The target is a helix-turn-helix domain-containing protein from Paenibacillus.

Target sequence: MPKRQKILLVEDLPDVCSPQICADFLGVSRNRIYELCQLSPEVNGIPSYTIGGSRKIDKSDLLLWKEAQRRFALQKFELAR

Starting antibody Fv, with heavy (HC) and light (LC) chains each numbered sequentially: VH: EVQLVQSGAEVKKPGESLKISCKGSGYKFARLIIGWVRQMPGKGLEWMGFILVINSNTNYAPSFQGQVTISADKSISTAYLQWSSLKASDTAMYYCAREDLEEHNVGVDSWGQGTLVTVSS VL: DIQMTQSPSSLSASVGDRVTITCRASQSVSNYLAWYQQKPGKAPKLLIYAASKLQSGVPSRFSGSGSGTDFTLTISSLQPEDFATYYCQQSYDDPLTFGQGTKVEIK

In silico complex, binder last:
């Protein structure tokens, strides 16, 4: 059996993601995703919830969070200094 | 499903202050990026800046930095654009705009109906 | 700031014509490129996002292509409701910037 395939494309993301799917997509550790989920959205956390003890992240919240990092982090590091 | 409804047209004199509003319908307003776009009469579209509603962080286009204030009140699902002292050159149509991020490289996917601001003596 | 230059600034066309509008960015914007339609007195409407993806509810006669710096909006068979002004917009880097617009008029 092949190794578990990582989801790297937006179009392949499920509407409800696991922390591992988010970690693969963002290129960070799963523990980092859990840390971000513990933070409130007001301080750069990713909105999440639990169903039956399993943490879930909606695709729209993952993508909003990623876009916010791009829009504000890129502003801090302007091209060609 | 999120619709943006803007406040009505304004007729003002130079030097007056103004705050126009953009009210979102729908429960996800706090999870939106709300931008503002100016269109001067007969001219094209100009990006003024945006607010990330969840944390109130703003980003202004350079020509608008210090000229306007973008803010939001997520408790009433409303974003604002305001001037402390209007100029005749502020006469334009102003659109609020939502960036919906099902995909991270989407531009504005929803627009308010526009607020016409006329500044004349 | 990334400058977006549209060509042509206006054109006249007949119903049924194939219409092509180009947009050039002053530096690469990858596929962070959208196309909007605006009719007089109305807010703009999103047609194409991610350079080539058709927004829901937009007729399939509209298509987008390109990446990097050169982009094209094509209307395969112009309809009466397509007479409007069209804008490209990059969302790669802030401030977001629009092309100057292309007015499509009845011949």
């Amino acid at each position: 059996m092949p190794k578990r395939q990582k989801i790297l494309l937006v179009e392949d993301l499920p509407d409800v993601c696991s922390p591992q799917i988010c970690a693969d997509f963002l290129g960070v550790s799963r523990n980092r995703i859990y840390e971000l989920c513990q933070l409130s959205p007001e301080v750069n956390g990713i909105p999440s919830y639990t169903i039956g003890g399993s943490r879930k992240i909606d695709k729209s919240d993952l993508l909003l969070w990623k876009e916010a990092q791009r829009r504000f982090a890129l502003q801090k590091f302007e091209l060609a200094r | 499903e999120v619709q943006l409804v803007q406040s009505g047209a304004e007729v003002k004199k130079p030097g007056e202050s103004l705050k126009i509003s953009c009210k979102g319908s729908g429960y996800k307003f706090a999870r939106l990026i709300i931008g503002w776009v100016r269109q001067m009469p007969g001219k094209g579209l100009e990006w003024m800046g945006f607010i990330l509603v969840i944390n109130s962080n703003t980003n202004y286009a350079p020509s608008f930095q210090g000229q306007v204030t973008i803010s939001a009140d997520k408790s009433i699902s409303t974003a604002y654009l305001q001037w402390s002292s209007l100029k005749a050159s502020d006469t334009a149509m102003y659109y609020c705009a939502r960036e919906d991020l099902e995909e991270h490289n989407v531009g504005v996917d929803s627009w308010g109906q526009g607020t016409l601001v006329t500044v004349s003596s | 700031d990334i400058q977006m230059t549209q060509s042509p600034s206006s054109l006249s066309a007949s119903v049924g014509d194939r219409v092509t509008i180009t947009c050039r960015a002053s530096q690469s914007v990858s596929n962070y490129l959208a196309w909007y339609q605006q009719k007089p007195g109305k807010a703009p409407k999103l047609l194409i996002y991610a350079a080539s993806k058709l927004q829901s509810g937009v007729p399939s006669r509209f298509s987008g292509s390109g990446s990097g710096t050169d982009f094209t909006l094509t209307i395969s068979s112009l309809q009466p409701e397509d007479f409007a002004t069209y804008y490209c917009q990059q969302s790669y880097d802030d401030p977001l910037t629009f092309g100057q617009g292309t007015k499509v008029e009845i011949k």

All structures and binding outcomes here are computational predictions, not experimental measurements.

What does HC V106P, in CDR-H3, do to the starting design? The candidate ranks better and becomes the parent sequence. Valine has no steady contact with the target, whereas proline rests against the target's helical Glu67. Its ring also restricts the backbone, which may help hold the loop in place.

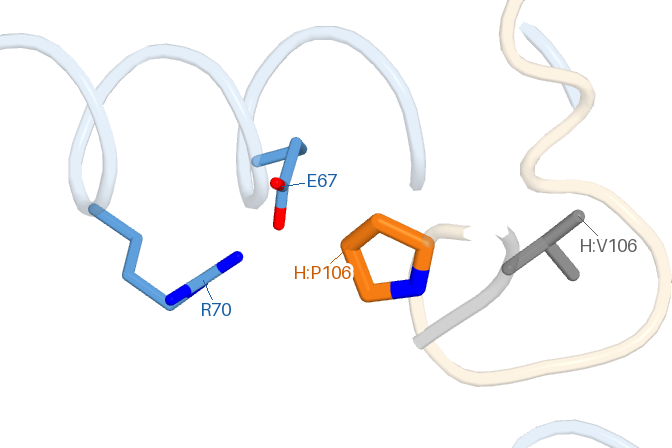
HC V106P near target Glu67 and Arg70, with the old side chain in gray, the new one in orange and target residues in blue. These views use one predicted model apiece and draw its polar contacts as dashes; the discussion ignores those that don't recur across predictions.

How does LC D94G, in CDR-L3, fare? It is predicted to bind more weakly. The aspartate lies against target Arg71 and forms a salt bridge with it, and glycine does neither. Elsewhere, HC Arg31 trades contact with target Leu64 for a hydrogen bond to Ser60, and HC Asn59 reaches target Phe72 and the Arg71 backbone, apparently without making up the loss.

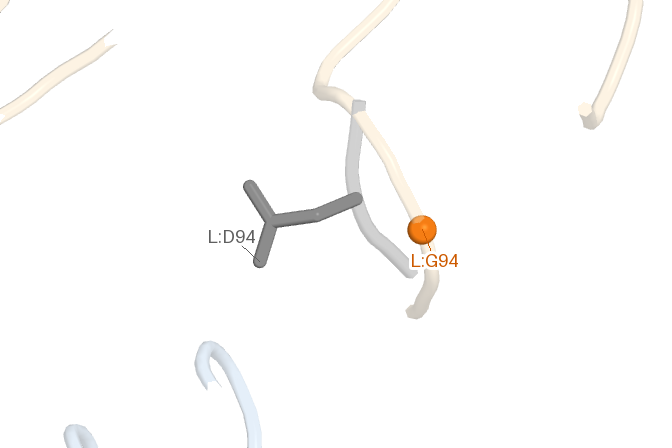
LC D94G, with the old binder laid onto the new pose.

What about serine in CDR-H3, with HC P106S? This candidate ranks worse. The contact with target Glu67 disappears, and HC Asn55 and HC Lys74 both let go of target Glu42. A more flexible loop may unsettle other parts of the interface.

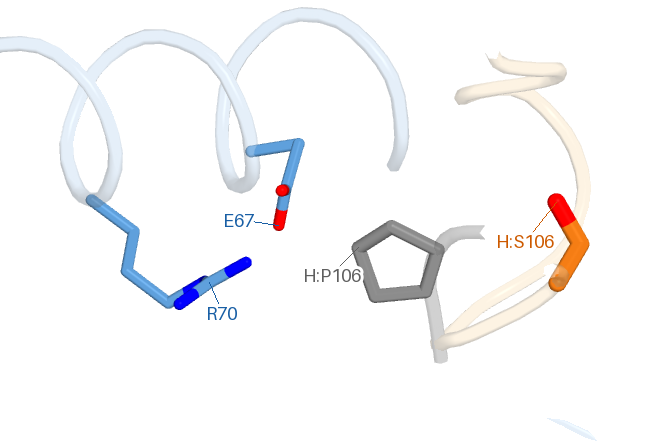
HC P106S beside target Glu67 and Arg70.

What happens when HC F50R/N57Q, in CDR-H2, is combined with LC D94W? Predicted binding is far weaker. In the parent sequence, these positions together cover target Arg71 and Phe72. The candidate cannot be placed reliably, so its contacts are unknown. Adding a positive charge near target Arg71 while removing an acidic partner could be costly, but no single substitution can be blamed.

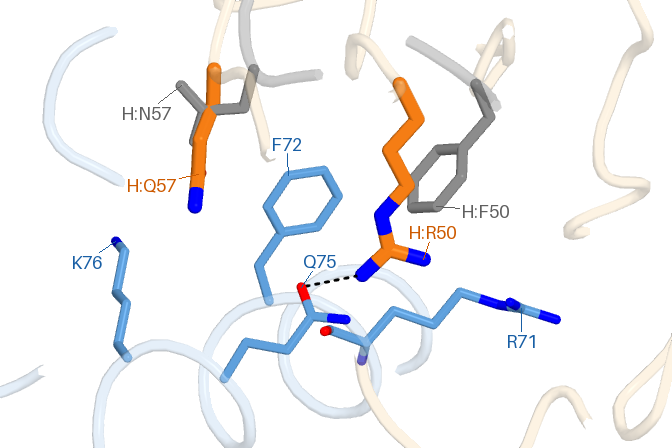
HC F50R/N57Q with target Arg71, Phe72, Gln75 and Lys76.

And HC N57V by itself? It ranks far worse. HC Asn57 sits against target Phe72, but with valine the binding arrangement becomes uncertain. Valine branches close to the backbone and may fit this loop poorly, though there are no dependable contacts to confirm that.

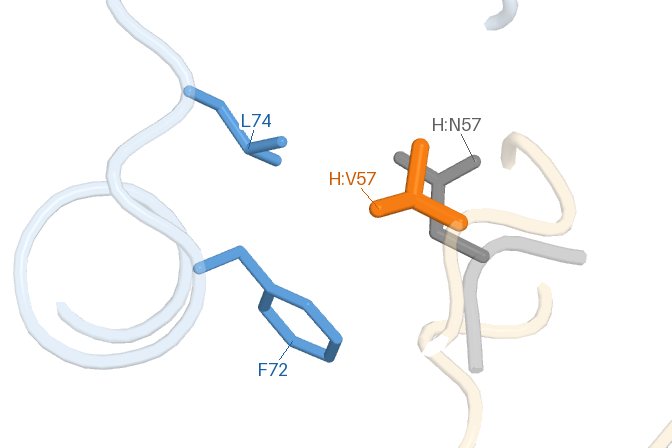
HC N57V near target Phe72 and Leu74.

How does an aromatic ring in CDR-L3, LC D94Y, compare? The candidate is predicted to bind far more weakly, and its position on the target is unresolved. Tyrosine cannot reproduce the salt bridge to target Arg71, and its bulk may explain why it does worse than glycine.

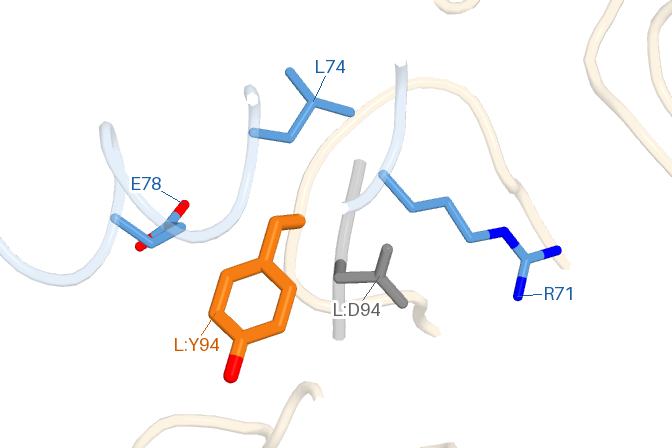
LC D94Y with target Arg71, Leu74 and Glu78.

What comes of HC L52F/N55L/P106L, spanning CDR-H2 and CDR-H3? This combination ranks far worse. In the parent sequence, HC Leu52 touches target Leu64 and Phe72, HC Asn55 meets target Glu42, and HC Pro106 meets target Glu67. No trustworthy complex emerges for the candidate, so crowding and the loss of proline's rigidity are only possible explanations.

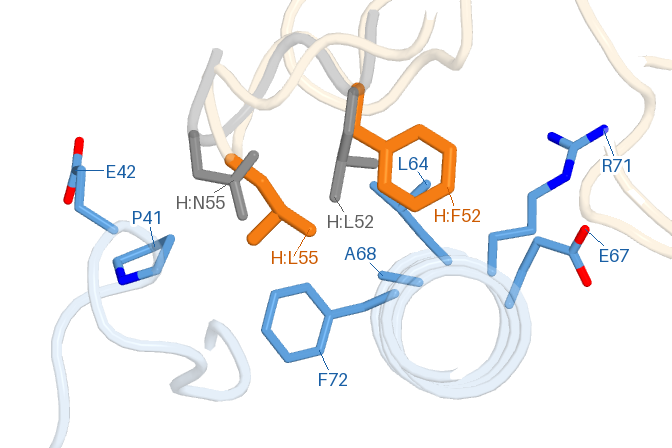
HC L52F/N55L among target residues including Glu42, Leu64 and Phe72.

Does HC E103N, in CDR-H3, make a difference? It is predicted to bind more tightly and joins HC V106P in the parent sequence. The glutamate only grazes target Val10, and asparagine has no steady partner, so contacts do not explain the gain. Removing a negative charge might ease the approach to a helix carrying target Asp61 and Glu67.

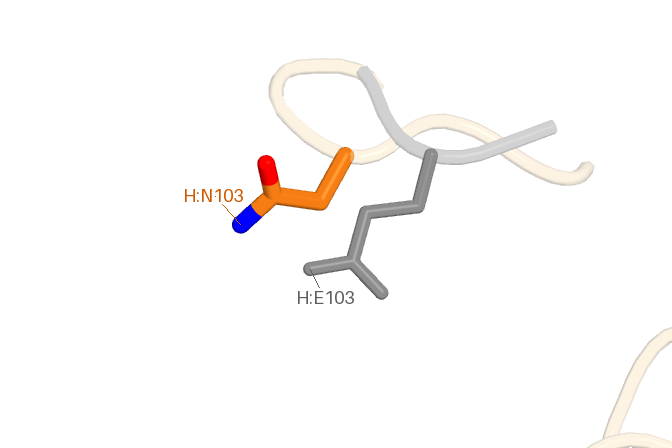
HC E103N, with no target residue close enough to be drawn.

Where does HC I54N, in CDR-H2, land? It ranks worse. Isoleucine touches both target Pro41 and Leu64, while asparagine keeps only Leu64. The neighboring HC Asn55 picks up target Pro41 and hydrogen-bonds to its backbone, but a nonpolar side chain seems the better match for these two nonpolar residues.

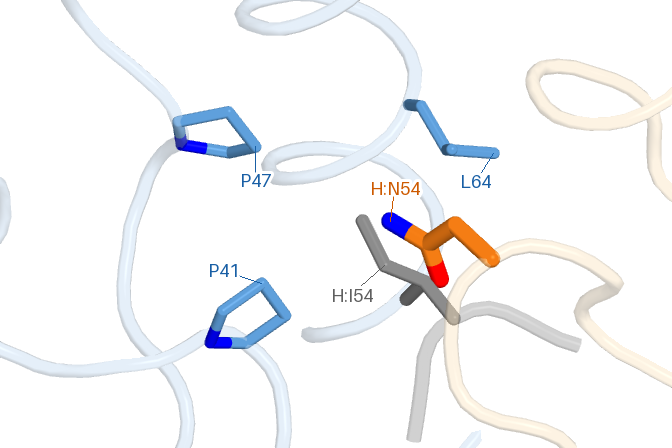
HC I54N with target Pro41, Pro47 and Leu64.

What if CDR-H3 takes an aspartate, through HC P106D? The candidate ranks far worse. Like valine and serine, aspartate lacks proline's steady contact with target Glu67. It also brings a negative charge near that glutamate, which could explain the larger penalty.

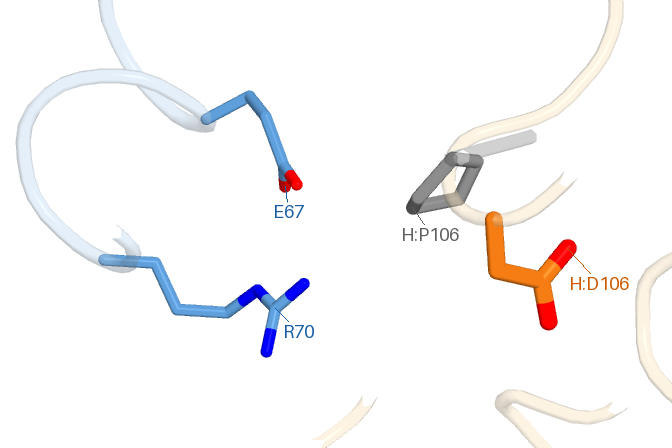
HC P106D beside target Glu67 and Arg70.

How do the substitutions HC L52Y/N59S/P106T work together? Predicted binding is far weaker. HC Tyr52 keeps leucine's contacts with target Leu64, Ala68 and Phe72. Further along CDR-H2, HC Ser59 loses asparagine's hydrogen bond to target Gln75 and merely brushes Phe72, while HC Thr106 loses target Glu67. Replacing proline is a plausible cause, given the earlier candidates, but it is not isolated here.

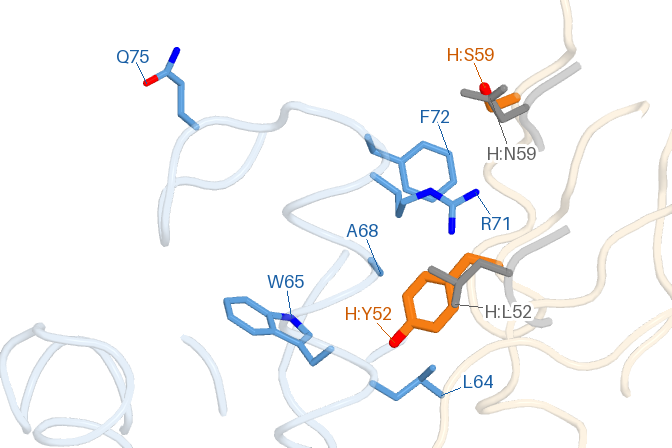
HC L52Y/N59S among target residues including Leu64, Ala68, Phe72 and Gln75.

What is the effect of swapping an acid for its amide, with LC D94N? It ranks worse. Asparagine hydrogen-bonds to the backbone of target Arg71 but gives up the salt bridge and packing. Since the two side chains are nearly the same size, this suggests that the charge itself matters, in keeping with the glycine and tyrosine results.

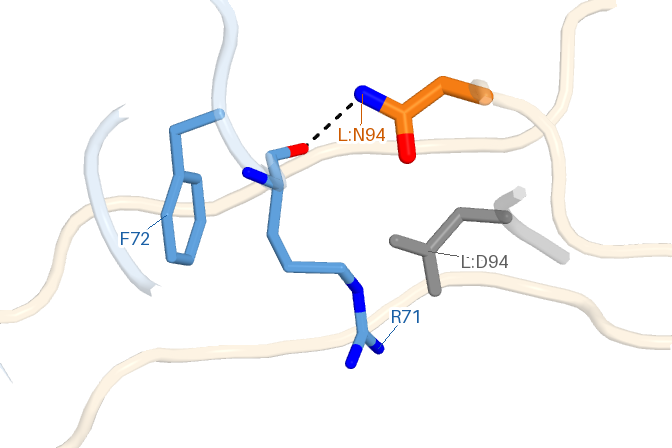
LC D94N near target Arg71 and Phe72.

How about HC N59L, in CDR-H2? It ranks about the same, and the parent sequence keeps asparagine. Leucine leans against target Gln75 where asparagine forms a hydrogen bond, so one kind of contact appears to stand in for the other.

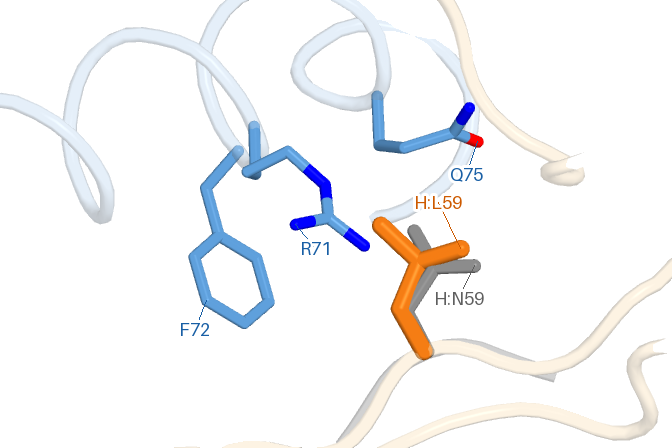
HC N59L with target Arg71, Phe72 and Gln75.

What does HC N55M/N57R/D100Y do across CDR-H2 and CDR-H3? This candidate is predicted to bind more tightly and becomes the parent sequence. HC Met55 exchanges asparagine's contact with target Glu42 for Asn44 and Phe72. HC Arg57 keeps target Phe72 and extends to Leu74, a reach that suits its long, flexible side chain.

Where HC Asp100 has no steady partner, tyrosine lies against target Leu64 and Glu67 and hydrogen-bonds to the Leu63 backbone. Its neighbors adjust too: HC His104 meets target Ser60, HC Leu101 leaves target Leu64 and Glu67, and HC Glu99 is no longer close to the like charge of target Glu67. Broader packing and less repulsion may both help, but the credit cannot be divided among the substitutions.

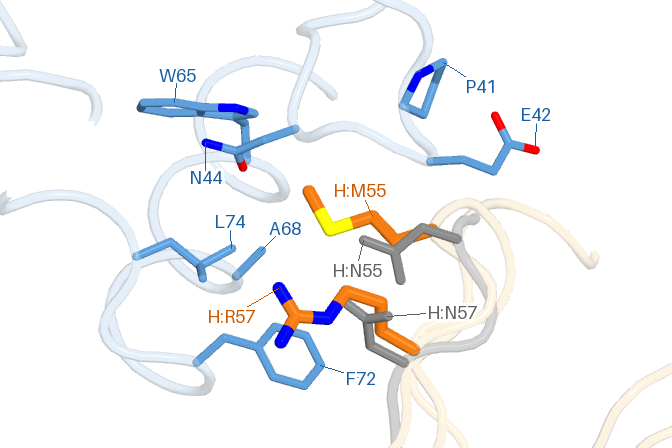
HC N55M/N57R among target residues including Glu42, Asn44, Phe72 and Leu74.

What follows from pairing HC M55N with LC Y92L/L96E, in CDR-L3? The candidate ranks worse and is not kept. HC Asn55 returns to target Glu42, giving up Asn44 and Phe72. LC Leu92 retains the backbone hydrogen bond to target Arg70, and LC Glu96 replaces leucine's packing against target Arg71 with a salt bridge.

Elsewhere, HC Tyr100 gains target Leu63 and HC His104 gains target Val10, while HC Leu52 loses target Ala68 and HC Arg57 loses target Leu74. The lost packing may outweigh the new charge pair, although the individual effects remain unknown.

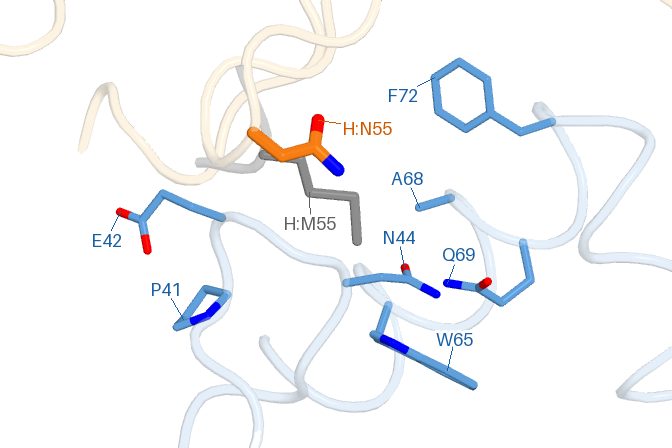
HC M55N among target residues including Glu42, Asn44 and Phe72.

The best design overall carries HC N55M/N57R/D100Y/E103N/V106P with an unchanged LC. It ranks far better than the starting antibody, and its interface is predicted with confidence.

Final sequence: VH: EVQLVQSGAEVKKPGESLKISCKGSGYKFARLIIGWVRQMPGKGLEWMGFILVIMSRTNYAPSFQGQVTISADKSISTAYLQWSSLKASDTAMYYCAREYLENHNPGVDSWGQGTLVTVSS VL: DIQMTQSPSSLSASVGDRVTITCRASQSVSNYLAWYQQKPGKAPKLLIYAASKLQSGVPSRFSGSGSGTDFTLTISSLQPEDFATYYCQQSYDDPLTFGQGTKVEIK

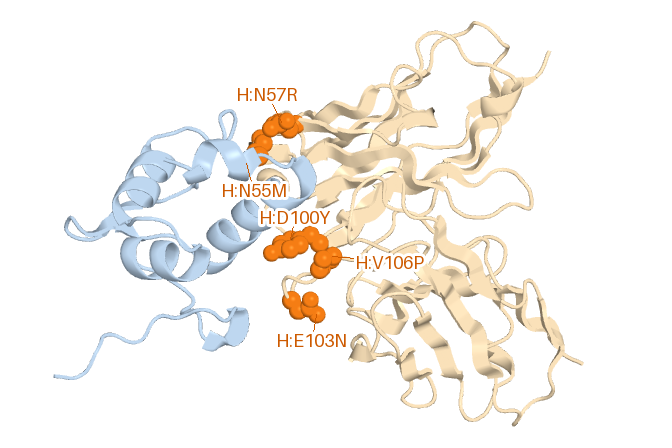
The whole final complex, with the target in pale blue, the binder in pale orange and side chains that differ from the start as orange spheres.

The predictions favor a binder that covers the target's helical face around Leu64, Ala68 and Phe72 with nonpolar side chains. HC Ile33, Phe50 and Leu52 supply that surface, and a hydrophobic HC Ile54 extends it to the target loop at Pro41. Long side chains at HC 55 and 57 and tyrosine at HC 100 are favored as a group. CDR-H3 also does better with proline at HC 106 and neutral asparagine at HC 103, while HC 59 in CDR-H2 accepts either asparagine or leucine.

Polar contacts surround this core. Target Arg71 pairs with LC Asp94 and HC Glu99, with LC Leu96 alongside, and target Arg70 is held by LC Tyr32 and the backbones of LC Ser91 and Tyr92. HC Arg31 and the framework residue HC Lys74 pair with target Asp61 and Glu42 respectively, though neither is tested by substitution.

The predictions argue against removing the negative charge at LC 94, replacing HC Pro106 (especially with aspartate), putting a polar asparagine at HC 54 or placing valine at HC 57. Aromatic rings at HC 52, arginine at HC 50 and an extra acid at LC 96 appear only in combinations that rank worse, so the case against them is less certain.